# A nanobody at the surface of OARD1

The starting design is a 121-residue nanobody modelled against the ADP-ribose glycohydrolase OARD1. Its CDR1 and CDR2 face target helices, while CDR3 reaches from those helices to the target's N-terminal loop. All structures and outcomes here are computed rather than measured, and real binding may differ.

Target sequence: MASLLNEDPERSRITYVKGDLFACSKTDSLAHCISEDCRMGAGIAVLFKKKFGGVQELLNQQKKSGEVAVLKRDGRYIYYLITKKRASHKPTYENLRKSLEAMKSHCLKNGVTDLSMPRIGCGLDRLQWENVSVIIEEVFEATDIKITVYTL

Starting binder: QVQLQESGGGLVQPGGSLRLSCAASGFSVSDSILSWVRQAPGEGREWVSSIIPPLNLIYYADSVKGRFTIARDNVKNTLYLLMDSLKSDDTAVYYCARYEFANPYTLFRYWGQGTQVTVSS

In silico complex, binder last:
């Protein structure tokens, strides 16, 4: 009586697009990683700070590692995954996962269906994208949220 | 050819224990990102636990943390889920899954057939 499904793999729900996250995704909610101190002094976080501002608004939310801070801008949400205590630290996979769970919960409560992001946690933060992408897939498993990852 | 075969499910009373096995062929469990995922009747799939090489980073869903243990046996090429303190909420078909990055833009997930776990009073 075993399942009759064969071993054919299921393709990931993540779509990859080569392009500028800020120019190509004007209606999607956005996500990226920052530290608890909200410095946004390096990497793509500089661009988020320049485009959306709101540093004091984020600080007032008092979010800790493993949580998410949120701004509403242009009819959509901008998610700031809090993955480390200070800008100079490195995130952990556990804190990234917890932050993603918090973001998912906010998305479901607020009707977000489309989410765009860079390769979060990678580059300067030194997490491996292969591992991060599996975590994203697992966190969003039970949702219909469409996820697009932008690369340059 | 990649194959995953789950076993060890069954009927158990609340507070009971089960050990699920996932026999793998066509790849090495020691080099693979592997997960347990469950699906209760009429619901979507819910992630349970993952193990990520090479550092063997282990993660659990909050709903099972402290009660479930993921482990693997590289000699038998098998992934395990040790389930303790089972609750009725744990009733589901449990699947093991393997993740593979086929290229920079394509992630695939391979599934087994699943094994039924039923926790009832």
């Amino acid at each position: 009586m075993a399942s009759l499904l064969n071993e054919d793999p299921e393709r990931s729900r993540i779509t990859y697009v080569k392009g500028d996250l800020f120019a190509c995704s004007k209606t999607d909610s956005l996500a990226h990683c920052i530290s608890e101190d909200c410095r946004m002094g390096a990497g793509i976080a500089v661009l988020f700070k320049k485009k959306f501002g709101g540093v004091q608004e984020l600080l007032n939310q008092q979010k800790k590692s493993g949580e998410v801070a949120v701004l509403k801008r242009d009819g959509r949400y901008i998610y700031y995954l809090i993955t480390k205590k200070r800008a100079s630290h490195k995130p952990t996979y556990e804190n990234l996962r917890k932050s993603l769970e918090a973001m998912k919960s906010h998305c479901l409560k607020n009707g977000v269906t489309d989410l765009s992001m860079p390769r979060i946690g990678c580059g300067l933060d030194r997490l491996q994208w292969e591992n991060v992408s599996v975590i994203i897939e697992e966190v969003f498993e039970a949702t219909d949220i469409k996820i697009t990852v932008y690369t340059l | 050819q990649v194959q995953l075969q789950e076993s060890g499910g069954g009927l158990v009373q609340p507070g009971g224990s089960l050990r699920l096995s996932c026999a793998a062929s066509g790849f090495s469990v020691s080099d693979s990102i592997l997960s347990w995922v469950r699906q209760a009747p009429g619901e979507g799939r819910e992630w349970v636990s993952s193990i990520i090489p090479p550092l063997n980073l282990i993660y659990y869903a909050d709903s099972v943390k402290g009660r479930f243990t993921i482990a693997r046996d590289n000699v038998k090429n098998t992934l395990y889920l040790l389930m303790d303190s089972l609750k009725s909420d744990d009733t589901a078909v449990y699947y093991c899954a393997r993740y593979e990055f086929a290229n920079p833009y394509t992630l695939f997930r391979y599934w087994g057939q699943g094994t039924q776990v039923t926790v009832s009073s």

Numbering runs sequentially along each chain, without an antibody scheme. Binder S35, W47, S50 and Y99 hydrogen-bond to target E138, and binder I33, Y99 and L107 surround target V134. Binder L107 and R109 pair their backbones with target S12 and E10, respectively, while binder R45 and R109 form salt bridges with target E10 and E141.

Every mutation is in the binder. Each variant is built from and compared with the template, the best design so far, and its mutations carry forward only if it becomes the new template.

## CDR2 and its neighbours

Can I order P54E without worrying about losing binding?

Prediction: Yes, binding should improve, and this becomes the template. In CDR2, proline has no stable partner, while glutamate just grazes target N131. Binder L55 gains packing against target Y93 and binder Y59 moves to target R97, though polar contacts elsewhere are lost. The benefit may come from letting the loop settle differently.

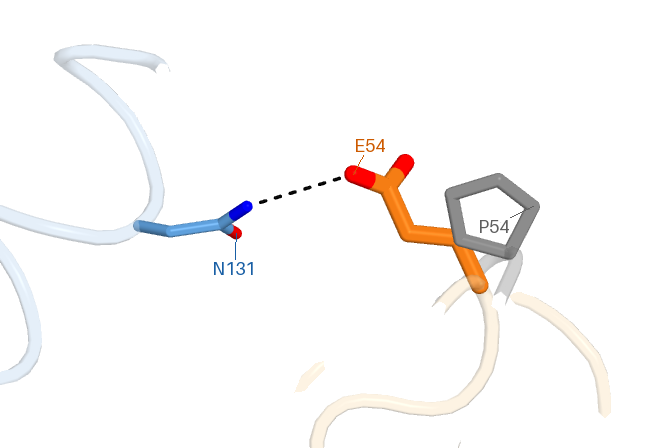
P54E beside target N131, with the old side chain gray, the new one orange and target residues blue. In every panel, a dashed line is a polar contact in that particular model; the discussion ignores those that don't recur across predictions.

L55W would impair recognition of the target. True?

Prediction: True, recognition is expected to suffer. This CDR2 leucine rests against target Y93, whereas tryptophan finds no lasting contact. Its large ring may fit poorly here, and contacts gained by binder S35 and Y59 apparently do not compensate.

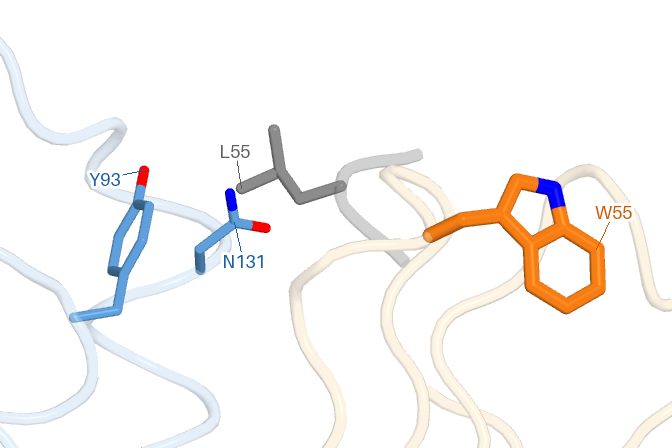
L55W with target Y93 and N131.

## The helical face and its acidic edge

True or false: compared with the template, Y59H with R109Q changes binding very little.

Prediction: False; modelled binding deteriorates. CDR2 position 59 trades target R97 for Y93. In CDR3, glutamine keeps the backbone hydrogen bond to target E10 but loses arginine's salt bridges to target E10, E137 and E141. Lost charge pairing is a plausible cause, although neither mutation is isolated.

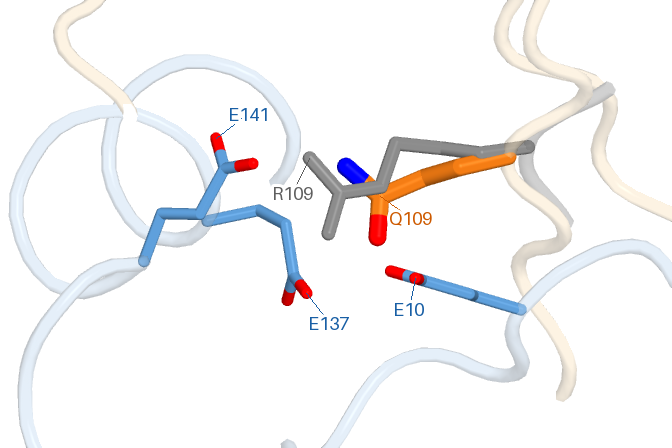
R109Q with target E10, E137 and E141.

Does Y99T render the binder less effective?

Prediction: Yes, far less effective. This CDR3 tyrosine lies against target V134 and E138 and donates a hydrogen bond to the latter. The variant cannot be placed reliably on the target, perhaps because threonine is too short for either job.

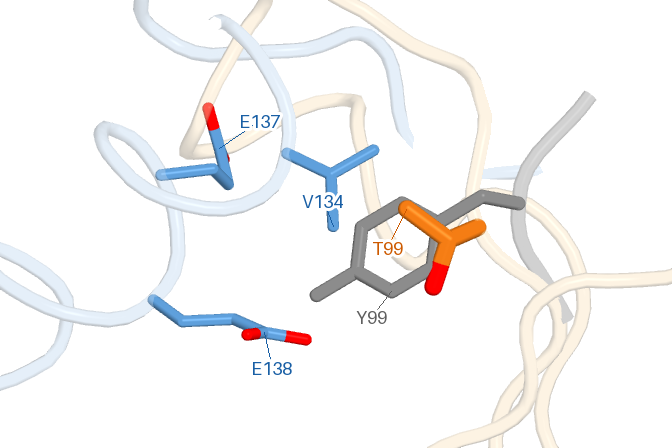
Y99T laid onto the template's pose, with target V134, E137 and E138.

How does L57V with R109P rate as a modification?

Prediction: Very harmful, most likely. In the template, CDR2's L57 touches target Y93, and binder R109 supplies both salt bridges and backbone pairing. No dependable complex emerges for the variant. Proline lacks a charge and a backbone NH, making it a suspect, but the shorter valine may contribute.

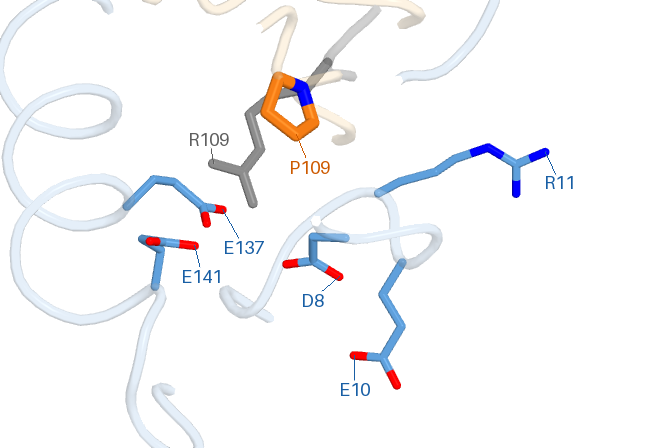
R109P with target D8, E10, R11, E137 and E141.

Can I order R109Y without risking binding?

Prediction: No, binding likely drops sharply. Where arginine engages target E10, E137 and E141, tyrosine leaves the whole binding arrangement uncertain. This single mutation suggests that a neutral aromatic ring cannot replace a flexible, positive side chain among these glutamates.

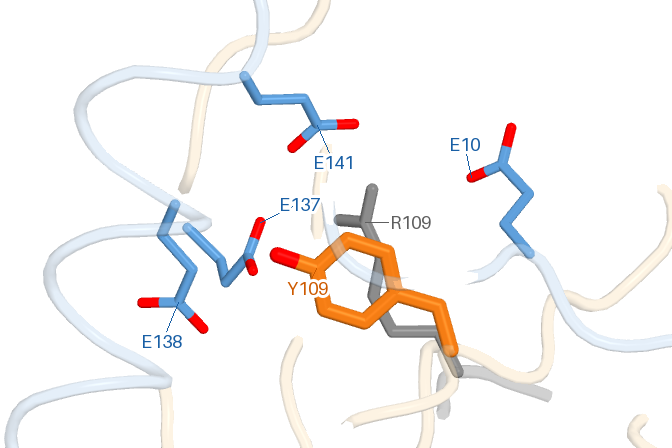
R109Y with target E10, E137, E138 and E141.

I33E would impair recognition of the target. True?

Prediction: True, and severely. This CDR1 isoleucine covers target V134, and with glutamate the binder has no convincing placement. A negative charge is probably unwelcome beside that nonpolar residue and the acidic target E130 and E138.

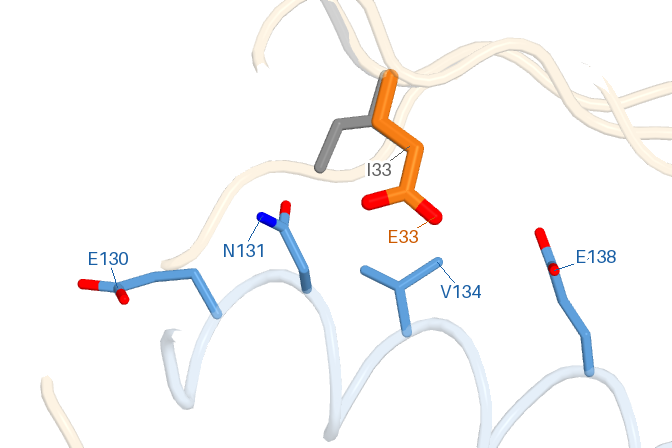
I33E laid onto the template's pose, with target E130, N131, V134 and E138.

## CDR3 and the target's N-terminal region

True or false: F101Y with P104Y changes binding very little.

Prediction: False; binding is expected to weaken. In CDR3, Y101 keeps the packing against target E130 and adds a hydrogen bond to target S133. Binder P104 only brushes target Y16 and W129, whereas Y104 packs and hydrogen-bonds with target R119. Binder R109 loses its salt bridge to target E137, but the contacts do not clearly explain the decline.

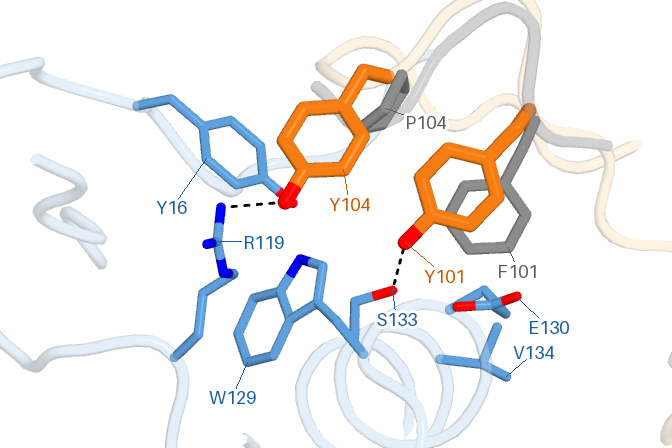
F101Y and P104Y with target Y16, R119, W129, E130, S133 and V134.

Does Y105L with Y110D make the binder less effective?

Prediction: Yes, much less effective. CDR3's Y105 and Y110 lean on target Y16 and P9, respectively, and the variant's position is too uncertain to assign contacts. Aromatic rings suit such partners, so losing either or both could be responsible.

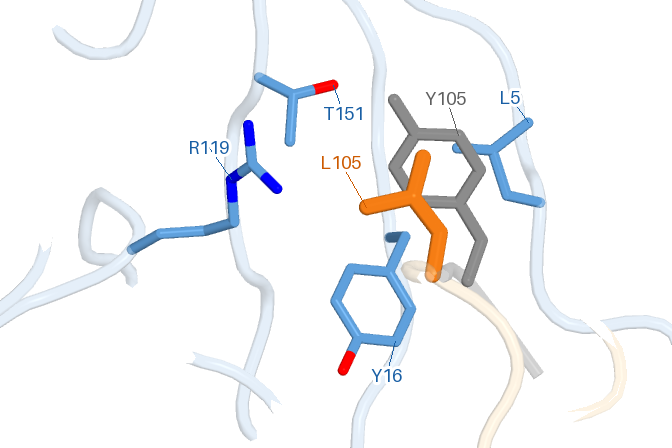
Y105L with target L5, Y16, R119 and T151.

How does I33A with F108R rate?

Prediction: Harmful, most likely. Alanine in CDR1 no longer reaches target V134. In CDR3, phenylalanine lies against target P9 and R11, while arginine retains only P9. Reduced nonpolar packing at either site could account for the loss.

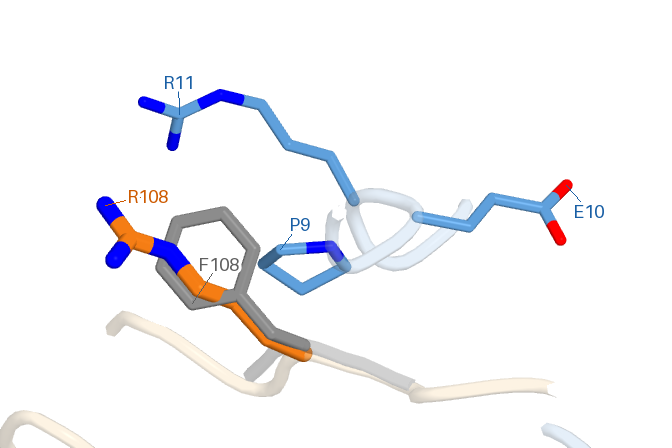
F108R with target P9, E10 and R11.

Can I order E54K, F108M and R109Q together and expect to keep binding?

Prediction: No, binding likely falls steeply. The template residues graze target N131, cover target P9 and R11, and pair with the target's glutamates, respectively. The variant yields no trustworthy complex, so the effects of reversing a charge, removing a ring and neutralizing arginine cannot be separated.

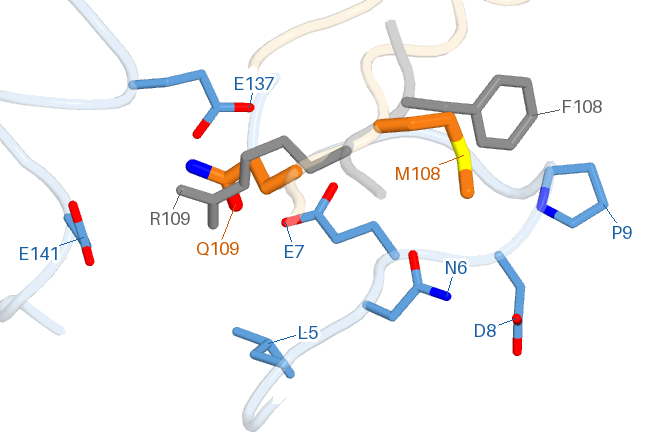
R109Q and F108M with target L5 through P9, E137 and E141.

## Around target N131 and V134

I52S with R109N would impair recognition of the target. True?

Prediction: True, recognition should decline. CDR2 position 52 only skims target N131 with either side chain. Binder N109 keeps the backbone bond to target E10 but forms no salt bridges, and the binder shifts. As with glutamine, backbone pairing alone seems insufficient, though I52S may share the blame.

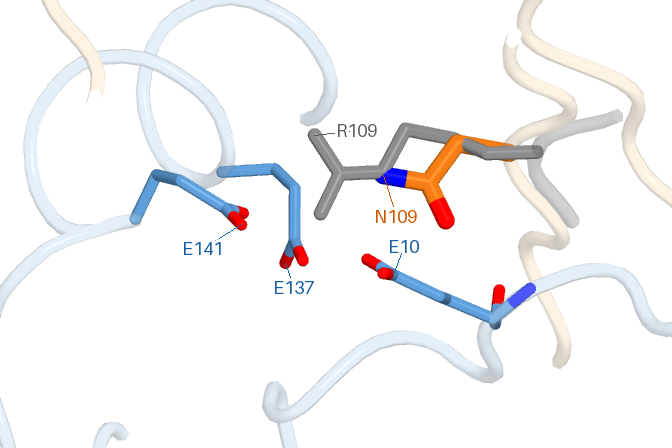
R109N with target E10, E137 and E141.

True or false: I33R with I52F changes binding very little.

Prediction: False; computed binding improves greatly, and this becomes the template. The binder repositions, and F52 packs against target N131, V134 and I135, where isoleucine hardly reached N131. Binder position 33 leaves target V134 to lie along target E130 and hydrogen-bond to N131. Fuller coverage of the helix plausibly helps, but the credit belongs to the pair. Binder R109's salt bridge to target E137 disappears, so that particular contact seems dispensable.

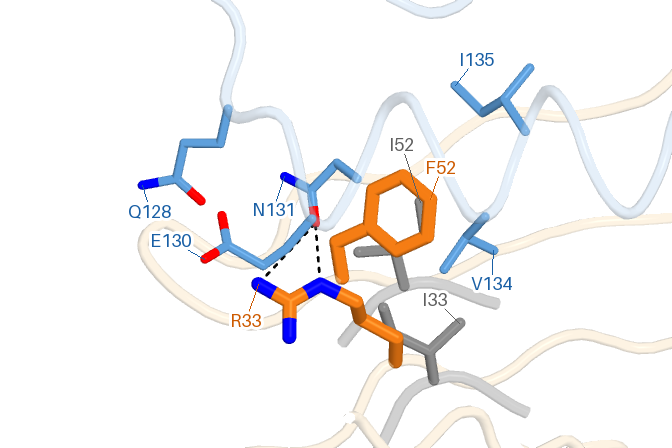
I33R and I52F with target Q128, E130, N131, V134 and I135.

Do R33I, Y99W and F101M together render the binder less effective?

Prediction: No, more effective, and this becomes the template. The restored binder I33 gives up the hydrogen bond to target N131 and touches target E130 and V134. Binder W99 keeps tyrosine's hydrogen bond to target E138 while packing against target V134 and E137. Binder M101 retains target E130 and exchanges V134 for W129.

The binder shifts again, adding contacts from its P104 backbone to target R119 and from its Y105 to target T151. A better-seated CDR3 may explain the gain, though no single mutation can claim it.

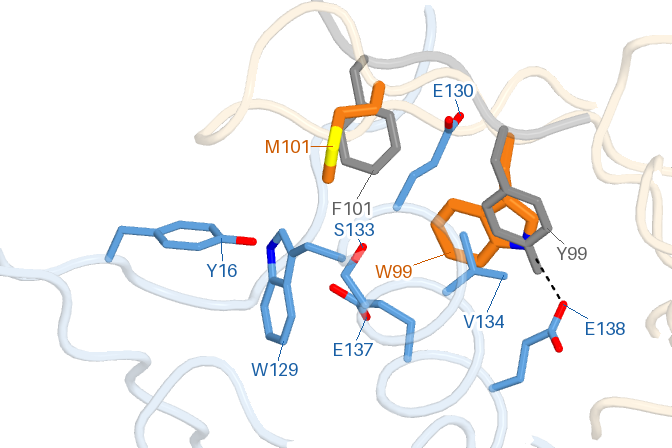
Y99W and F101M with target W129, E130, V134, E137 and E138.

How does the combination of F52R, F108E and R109P rate?

Prediction: Very harmful, most likely. In the template, these positions cover target N131, V134 and I135, rest on target P9 and R11, and bridge to target E10 and E141. The variant finds no reliable seat, possibly because it disrupts packing and charge pairing at once.

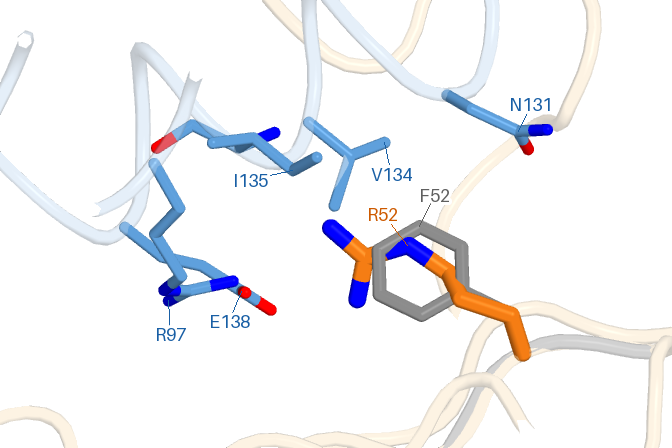
F52R laid onto the template's pose, with target R97, N131, V134, I135 and E138.

## The whole interface

The best design overall carries I52F, P54E, Y99W and F101M, and it is predicted to bind far better than the start.

Final binder: QVQLQESGGGLVQPGGSLRLSCAASGFSVSDSILSWVRQAPGEGREWVSSIFPELNLIYYADSVKGRFTIARDNVKNTLYLLMDSLKSDDTAVYYCARWEMANPYTLFRYWGQGTQVTVSS

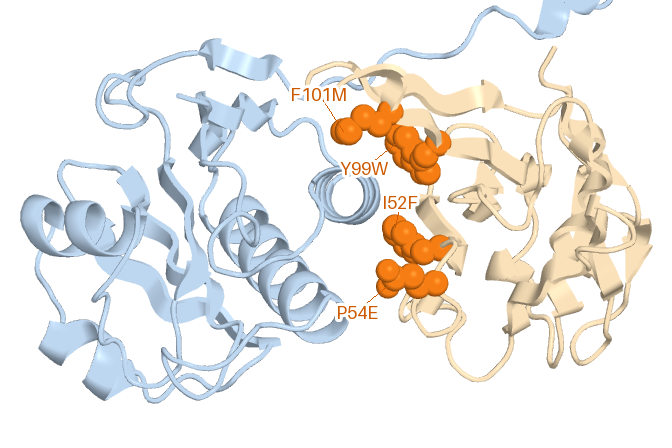
The final complex, with the target pale blue, the binder pale orange and side chains that differ from the start as orange spheres.

The predictions favor nonpolar cover around target V134 and I135, supplied by binder F52, I33 and L107. Position 33 also accommodates arginine alongside F52. At binder position 99 they favor a large aromatic hydrogen-bond donor, tyrosine or tryptophan, which joins framework W47 and S50 in holding target E138. In CDR2, they prefer glutamate to proline at 54 and leucine to tryptophan at 55.

Along the target's N-terminal region, they favor backbone pairing through binder positions 107 and 109 and aromatic rings at 105, 108 and 110, although those rings are only changed in combinations. Arginine is the preferred residue at binder position 109, facing target E10 and E141.

The clearest predicted liabilities in the binder are an acidic side chain at 33, a short one at 99 and the loss of arginine at 109.